Client: What surface does this nanobody cover on the HicA-family addiction module toxin from a Bacteroidales bacterium?

Target sequence: MKFKIKINEDTSFSDIRLELENLRAAPVTEIPLNHLRKIIEFLGASEVPASGSSVRFRHHILDDHPYYHGYFQIHKIHKGGDKDQIKKNDYSRILHPTLITIIELLEK

Starting nanobody: EVQLQASGGGLVQPGGSLRLSCAASGITLKILMMSWYRQAPGKQREVVATIVRARNTNYQDSVEGRFTISRDMAKNTVYLQMNSLKPEDTAVYFCNAILSGPTGESYWGQGTQVTVSS

In silico complex, binder last:
């Protein structure tokens, strides 16, 4: 899978939104977890300890959110090392709307 | 330790311009977001402008089009260019930084006075 954007300090929220939509539209069944980690870190979240296949993140902007309470998580598919994947359907249902919410809160 | 040093305030006539600066030192983590707040006498402190990462900016409606926030990422410094100043912009201006990380550590600078008066 080839990703369309390079994420650095100069990346815009418009570029992030476009990449999040491109990932939703991609004809794939899995998305590399490390690419999603780059987006999540850019938005200011930090990965925190979790059990099993859970990948859990902390973002202070979500502290007062009635649903998230400062955290979000998703299950990974174990491939080992830096090759773990996220099911595309789980990205679309869970992670995509969460990351859009974070962007909207950072824009306020 | 982490310190924010704000400067650039002063007395200016309506229609004038000022540029505020705020330098962060003692930073060991990346700064996610920097903001300018202001507080006029008898009022609550309010956000004026915010920048996330290098260029993702947002402004209070009353200053949009007149004020510009920017960052120099290498210097860990945030700027507020204030143009077309009005008497209602008179306030103490404060800078704020929020770090990347699980706790979202927040730091405030000392205020700098901006006075817009004829």
């Amino acid at each position: 899978m080839k990703f369309k954007i390079k994420i650095n300090e100069d990346t815009s929220f418009s570029d992030i939104r476009l990449e999040l939509e491109n990932l939703r539209a991609a004809p794939v069944t899995e998305i590399p977890l490390n690419h999603l980690r780059k987006i999540i870190e850019f938005l200011g979240a930090s990965e925190v300890p979790a059990s099993g296949s859970s990948v859990r993140f902390r973002h202070h902007i979500l502290d007062d959110h009635p649903y998230y309470h400062g955290y979000f998580q998703i299950h990974k598919i174990h491939k080992g090392g830096d090759k773990d994947q996220i099911k595309k359907n789980d990205y679309s249902r869970i992670l995509h709307p969460t990351l859009i919410t974070i962007i909207e809160l950072l824009e306020k | 330790e982490v310190q924010l040093q704000a400067s650039g305030g002063g007395l200016v006539q309506p229609g004038g311009s000022l540029r505020l600066s705020c330098a962060a030192s003692g930073i060991t983590l990346k700064i996610l977001m920097m903001s300018w707040y202001r507080q006029a006498p008898g009022k609550q402190r309010e956000v004026v402008a915010t920048i996330v990462r290098a260029r993702n900016t947002n402004y209070q409606d009353s200053v949009e089009g007149r004020f510009t926030i920017s960052r120099d990422m290498a210097k860990n410094t945030v700027y507020l260019q204030m143009n077309s100043l009005k008497p209602e912009d008179t306030a103490v201006y404060f800078c704020n930084a929020i770090l990347s990380g699980p706790t979202g550590e927040s730091y405030w600078g000392q205020g700098t006075q901006v006075t817009v008066s004829s």

Consultant: It spans the target's acidic loop at Glu9 and Asp10, helical residues Phe13, Phe42 and Leu106, and a patch around Gly44, Arg58 and His60. Numbering is sequential along each chain, not by an antibody scheme. All structures and binding outcomes here are computed, not measured.

Client: The first mutant changes the binder's Asn58 to Asp and Gly104 to Gln. Asn58 rests on target Glu107 and hydrogen-bonds to its backbone; Gly104 grazes target His60. What happens?

Consultant: It scores far below the starting design, which remains the incumbent, our best so far. No reliable pose emerges. Asp may repel Glu107, but the substitutions cannot be judged separately.

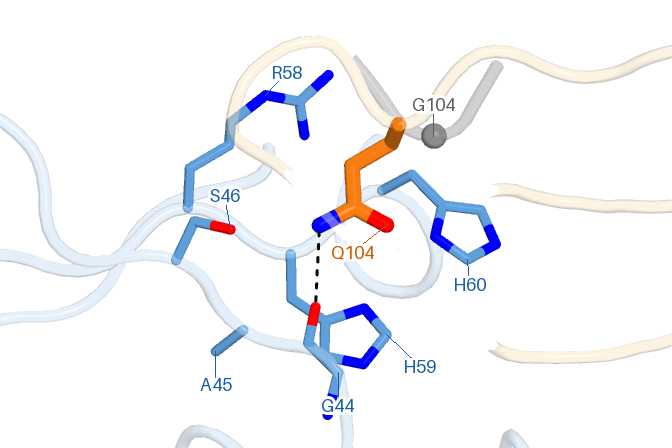
Gly104 to Gln near target Gly44, Arg58 and His60, with the old side chain gray, the new one orange and target residues blue. In every panel, a dashed line is a polar contact in that particular model; the text follows the consensus of the predictions, so the two can differ.

Client: What about Arg53 to Ile? This CDR2 arginine salt-bridges target Glu9, lies against Phe42 and hydrogen-bonds to the Glu41 and Phe42 backbone.

Consultant: Predicted binding is greatly reduced, and the placement is uncertain. Ile's side chain cannot hydrogen-bond, which probably leaves those polar groups without a partner.

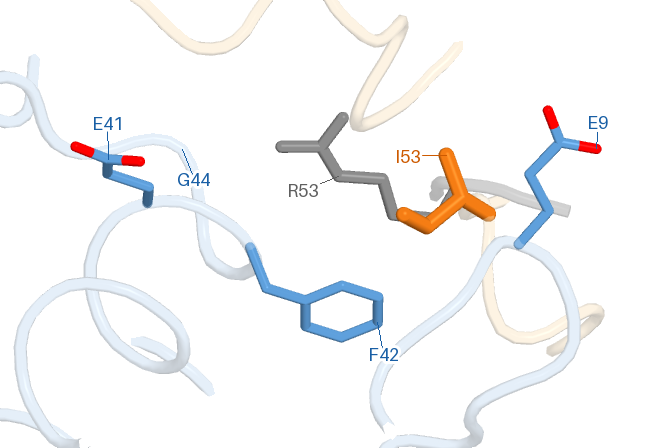
Arg53 to Ile beside target Glu9, Glu41 and Phe42.

Client: And Arg53 to Lys with Val52 to Phe? Val52 sits against target Phe13 and Leu106.

Consultant: The calculation strongly disfavors the pair and settles on no pose. Phe may crowd that patch, or Lys, though still positive, may not reproduce arginine's hydrogen-bond geometry.

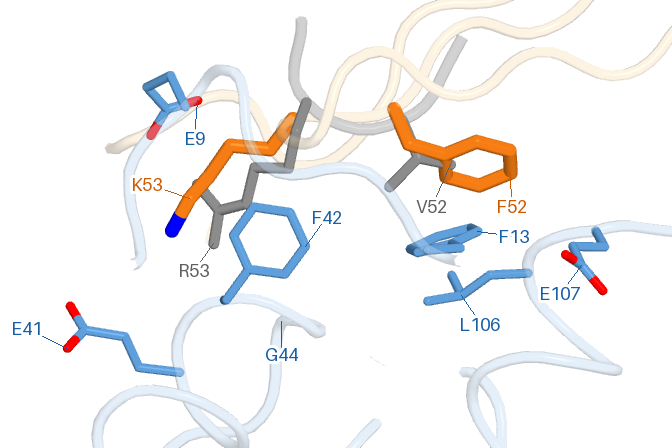
Val52 to Phe and Arg53 to Lys, overlaid on the incumbent's pose near target Glu9, Phe13 and Phe42.

Client: Take Ala54 to Trp, Asn58 to Ser and Ile98 to Lys. Ala54 touches target Glu9 and Asp10, bonding backbone to backbone with Glu9. Asn58 holds Glu107, and Ile98 in CDR3 brushes His60.

Consultant: Predicted affinity is much lower. Ser could be too short to reach Glu107, or Trp too bulky, but without a credible pose the cause stays open.

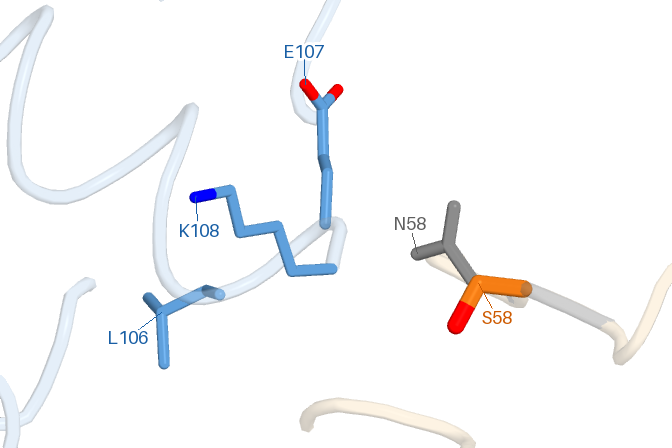
Asn58 to Ser, overlaid on the incumbent's pose near target Leu106, Glu107 and Lys108.

Client: How about Met33 to Phe, Asn56 to Thr and Ile98 to Leu? Met33 and Ile98 skim target Leu106 and His60, respectively. Asn56 contacts Ser12 and Phe13 and hydrogen-bonds to the Thr11 and Phe13 backbone.

Consultant: This combination is predicted to be very harmful, and yields no dependable complex. Losing the Asn56 amide is one possible cause.

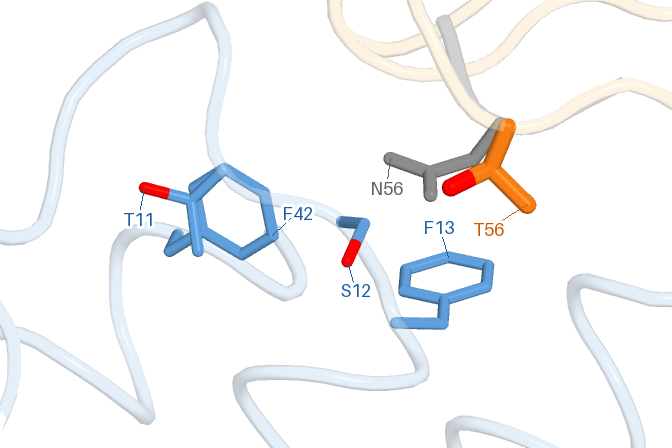
Asn56 to Thr, overlaid on the incumbent's pose near target Thr11, Ser12 and Phe13.

Client: What of Lys30 to Asn, Leu32 to Ile and Arg53 to Gly? In CDR1, Lys30 salt-bridges target Glu9, as Arg53 does, and Leu32 leans on Gly44.

Consultant: That mutant scores well below the incumbent, with its position unresolved. Stripping Glu9 of its side-chain partners seems likelier to matter than the conservative swap at 32.

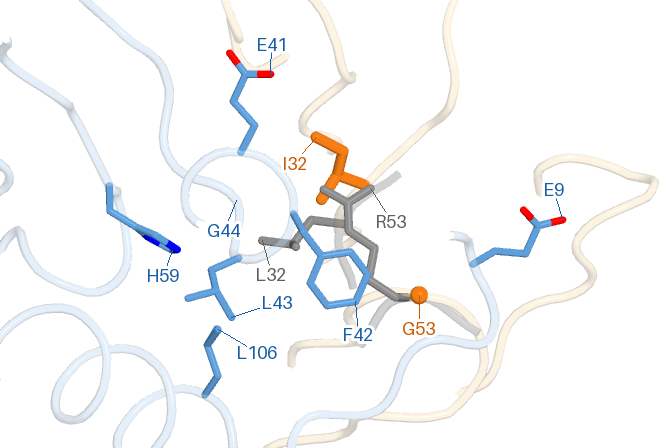
Leu32 to Ile and Arg53 to Gly near target Glu9, Phe42 and Gly44.

Client: Suppose we combine Asn58 to Tyr, Ser100 to Thr and Gly101 to Arg. Asn58 bonds to target Glu107, while Ser100 and Gly101 lightly touch Gly44, and Gly101 also Ser46.

Consultant: Predicted binding is sharply reduced, leaving no trustworthy pose. Tyr might not fit beside Glu107, or Arg might restrict a loop that needs glycine's flexibility.

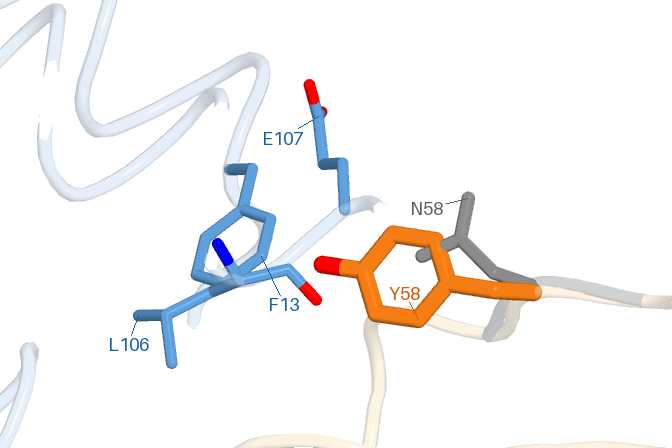
Asn58 to Tyr, overlaid on the incumbent's pose near target Leu106 and Glu107.

Client: And Arg53 to Lys with Pro102 to Ser? Arg53 engages target Glu9; Pro102 lies on Ser46 and Arg58, bonding to Arg58 through its own backbone.

Consultant: The pair is heavily disfavored by the calculation and cannot be placed reliably. Removing proline may loosen CDR3, adding to any cost of Lys.

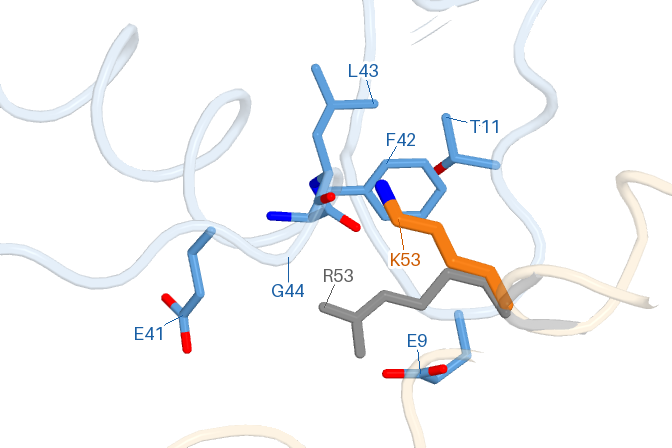
Arg53 to Lys, overlaid on the incumbent's pose near target Glu9, Glu41 and Phe42.

Client: What does Arg53 to Tyr do alone, at that site between target Glu9 and Phe42?

Consultant: It gives much lower predicted affinity and no convincing pose. Tyr can hydrogen-bond, but its long, rigid side chain may put the hydroxyl in the wrong place.

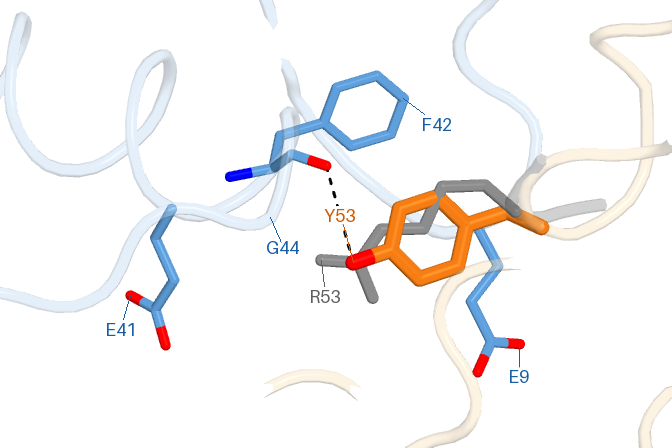
Arg53 to Tyr beside target Glu9, Glu41 and Phe42.

Client: And Val52 to Trp, where valine meets target Phe13 and Leu106?

Consultant: That substitution is predicted to be severely harmful, with no clear binding mode. The patch is hydrophobic, but apparently lacks room for a broad ring.

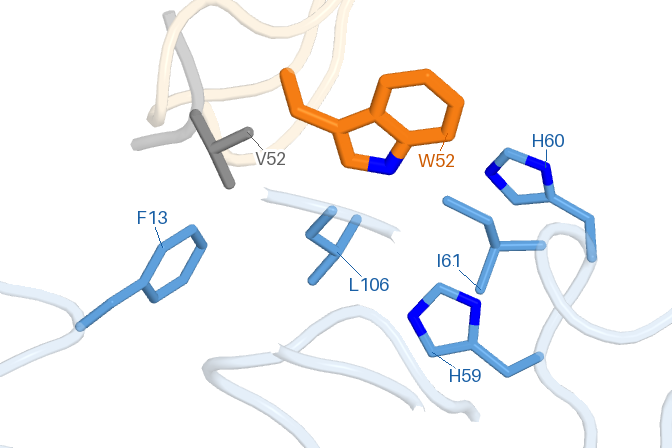
Val52 to Trp near target Phe13, His60 and Leu106.

Client: Consider Arg53 to Lys with Asn56 to Leu. Both original side chains hydrogen-bond to target backbone, around Phe42 and Phe13 respectively.

Consultant: The mutant scores far below the incumbent, and its docking is uncertain. Leu is about Asn's size but cannot make those bonds, though Lys could equally be responsible.

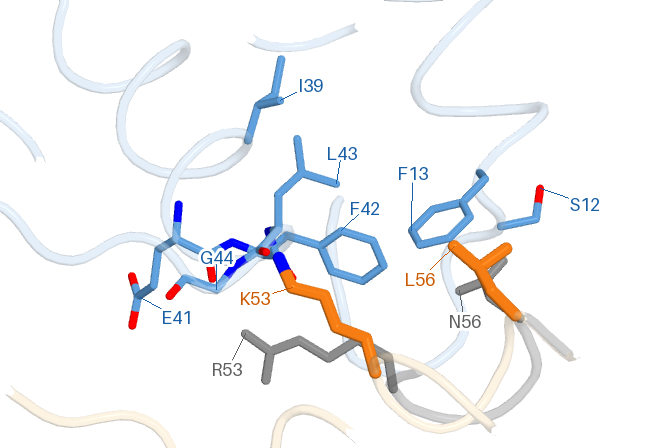
Arg53 to Lys and Asn56 to Leu, overlaid on the incumbent's pose near target Ser12, Phe13 and Phe42.

Client: What if Arg53 to Lys accompanies Gly104 to Asn? The old residues pair with target Glu9 and graze His60, respectively.

Consultant: Predicted binding is greatly reduced, again without a firm pose. Lys53 recurs in poorly scoring mutants, suggesting charge alone is insufficient, although it never appears by itself.

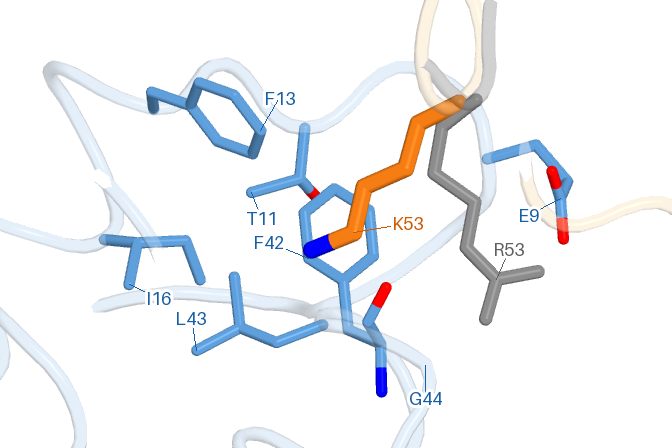
Arg53 to Lys, overlaid on the incumbent's pose near target Glu9, Phe13 and Phe42.

Client: How does Ile98 to Thr fare? Isoleucine makes only glancing contact with target His60.

Consultant: It scores above the starting design and becomes the incumbent. Thr98 now sits against His60. A smaller, more polar side chain probably settles more easily beside the imidazole ring.

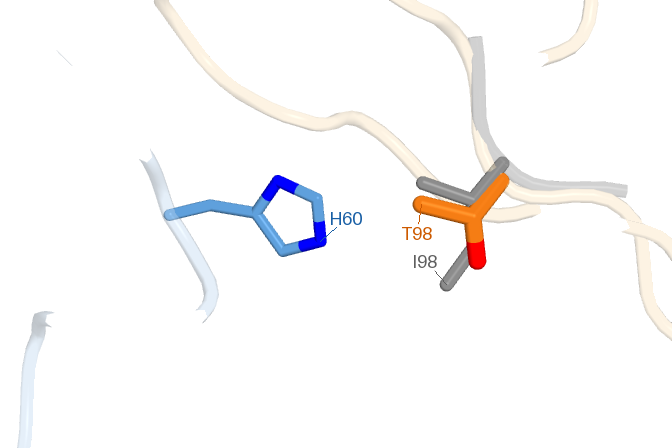
Ile98 to Thr beside target His60.

Client: On that background, what about Leu32 to Ile, Ala54 to Lys and Gly104 to Gln? Leu32 touches target Gly44, Ala54 meets Glu9 and Asp10, and Gly104 hardly reaches His60.

Consultant: The calculation favors this mutant, so all three carry forward. Ile32 stays on Gly44. Lys54 keeps the backbone bond to Glu9 and adds a salt bridge with Asp10. Gln104 lies along target Arg58, hydrogen-bonding to Ser46 and His60 and to the backbone of Gly44, Arg58 and His60.

Elsewhere in the binder, Met33 gains contact with His60, and the backbones of Gly101 and Thr103 bond to target Ser46 and Arg58, respectively, while Pro102 loses its hold there. The new polar contacts plausibly explain the gain, but no substitution earns sole credit. Gln104's showing here does point toward Asp58 as the first mutant's problem, although the backgrounds differ.

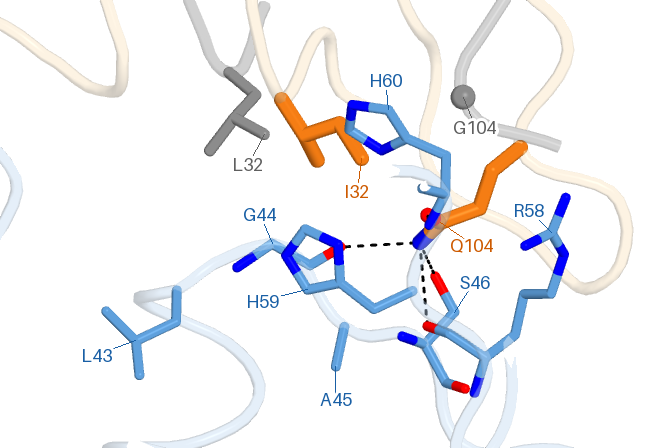
Leu32 to Ile and Gly104 to Gln near target Gly44, Ser46, Arg58 and His60.

Client: And Pro102 to Arg? The proline now just brushes target Val48, Arg58 and Tyr71.

Consultant: Predicted affinity is far lower, so the incumbent stays. Arg102 reaches target Val48 and Pro49, but binder Thr103 loses its bond to Arg58, and binder Met33 leaves His60. Proline may matter for shaping the loop, despite touching little.

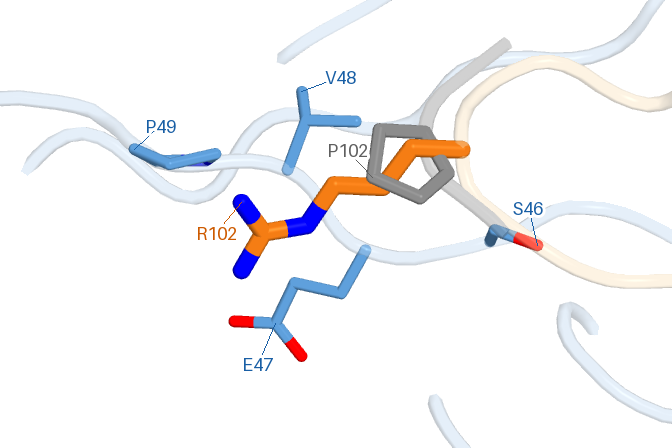
Pro102 to Arg near target Ser46, Val48 and Pro49.

Client: What about Gln104 to Tyr, given glutamine's bonds to target Gly44, Ser46, Arg58 and His60?

Consultant: It is predicted to be very harmful, and no reliable pose remains. A bulky ring with a hydroxyl probably cannot replace a slim amide that both donates and accepts hydrogen bonds.

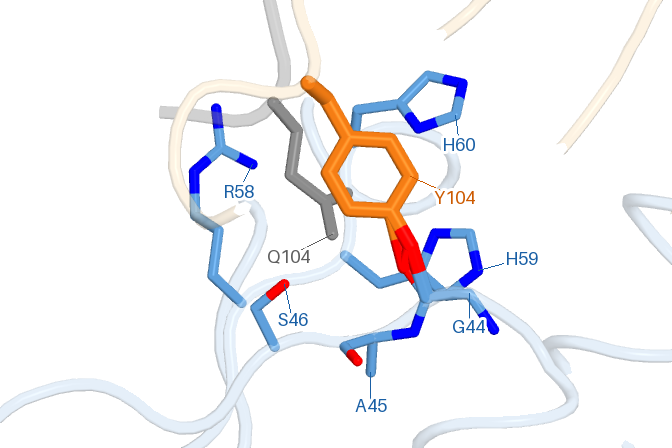
Gln104 to Tyr near target Gly44, Ser46, Arg58 and His60.

Client: And Val52 to Met with Arg53 to His? Val52 currently contacts target Phe13, while Arg53 still bonds to Glu9 and the Glu41 and Phe42 backbone.

Consultant: Predicted binding is improved, making this the incumbent. Met52 touches both Phe13 and Leu106. His53 lies against Glu9 and Phe42, hydrogen-bonding to Glu9 and the Phe42 backbone. Binder Met33 loses contact with target His60, and binder Asn56 loses its Ser12 contact and its bond to Phe13's backbone.

Flexible Met may fit where rings do not, and compact His may preserve enough polar bonding without a salt bridge. Their separate contributions are unknown.

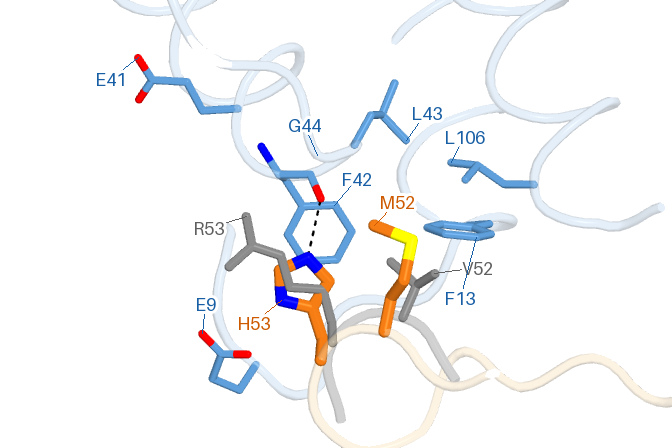
Val52 to Met and Arg53 to His near target Glu9, Phe13, Phe42 and Leu106.

Client: Which design is best overall?

Consultant: That last mutant, which scores far above the start and has a confidently predicted interface. It carries Ile32, Met52, His53, Lys54, Thr98 and Gln104.

Its sequence: EVQLQASGGGLVQPGGSLRLSCAASGITLKIIMMSWYRQAPGKQREVVATIMHKRNTNYQDSVEGRFTISRDMAKNTVYLQMNSLKPEDTAVYFCNATLSGPTQESYWGQGTQVTVSS

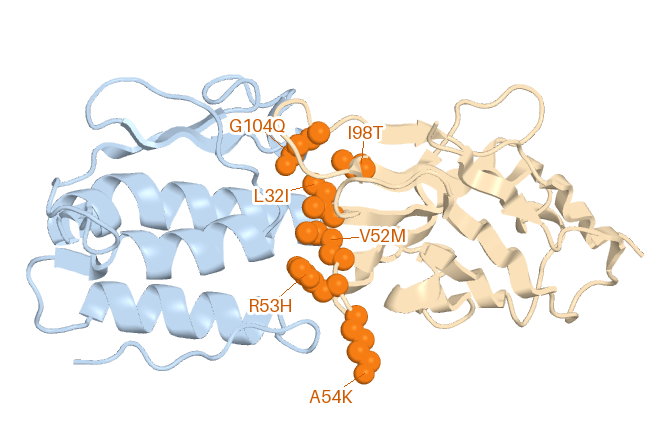
The final complex, with the target pale blue, the binder pale orange and side chains differing from the start as orange spheres.

Client: So what does this target want from a binder?

Consultant: The predictions favor positive and polar partners for the target's Glu9 and Asp10: binder Lys30, Lys54, and His or Arg at 53, which also bonds to the Phe42 backbone. Target Phe13 and Leu106 suit a non-aromatic hydrophobic residue at binder 52, such as Met. Around target Ser46, Arg58 and His60, the calculations prefer Gln104 for hydrogen bonding, a small Thr98, and Pro102 retained in the loop.

They argue against Trp at 52, Ile or Tyr at 53, Arg at 102 and Tyr at 104. Keeping binder Asn56 by target Phe13 and Asn58 by target Glu107, and avoiding Lys at 53, also looks prudent, though that evidence comes only from combined substitutions.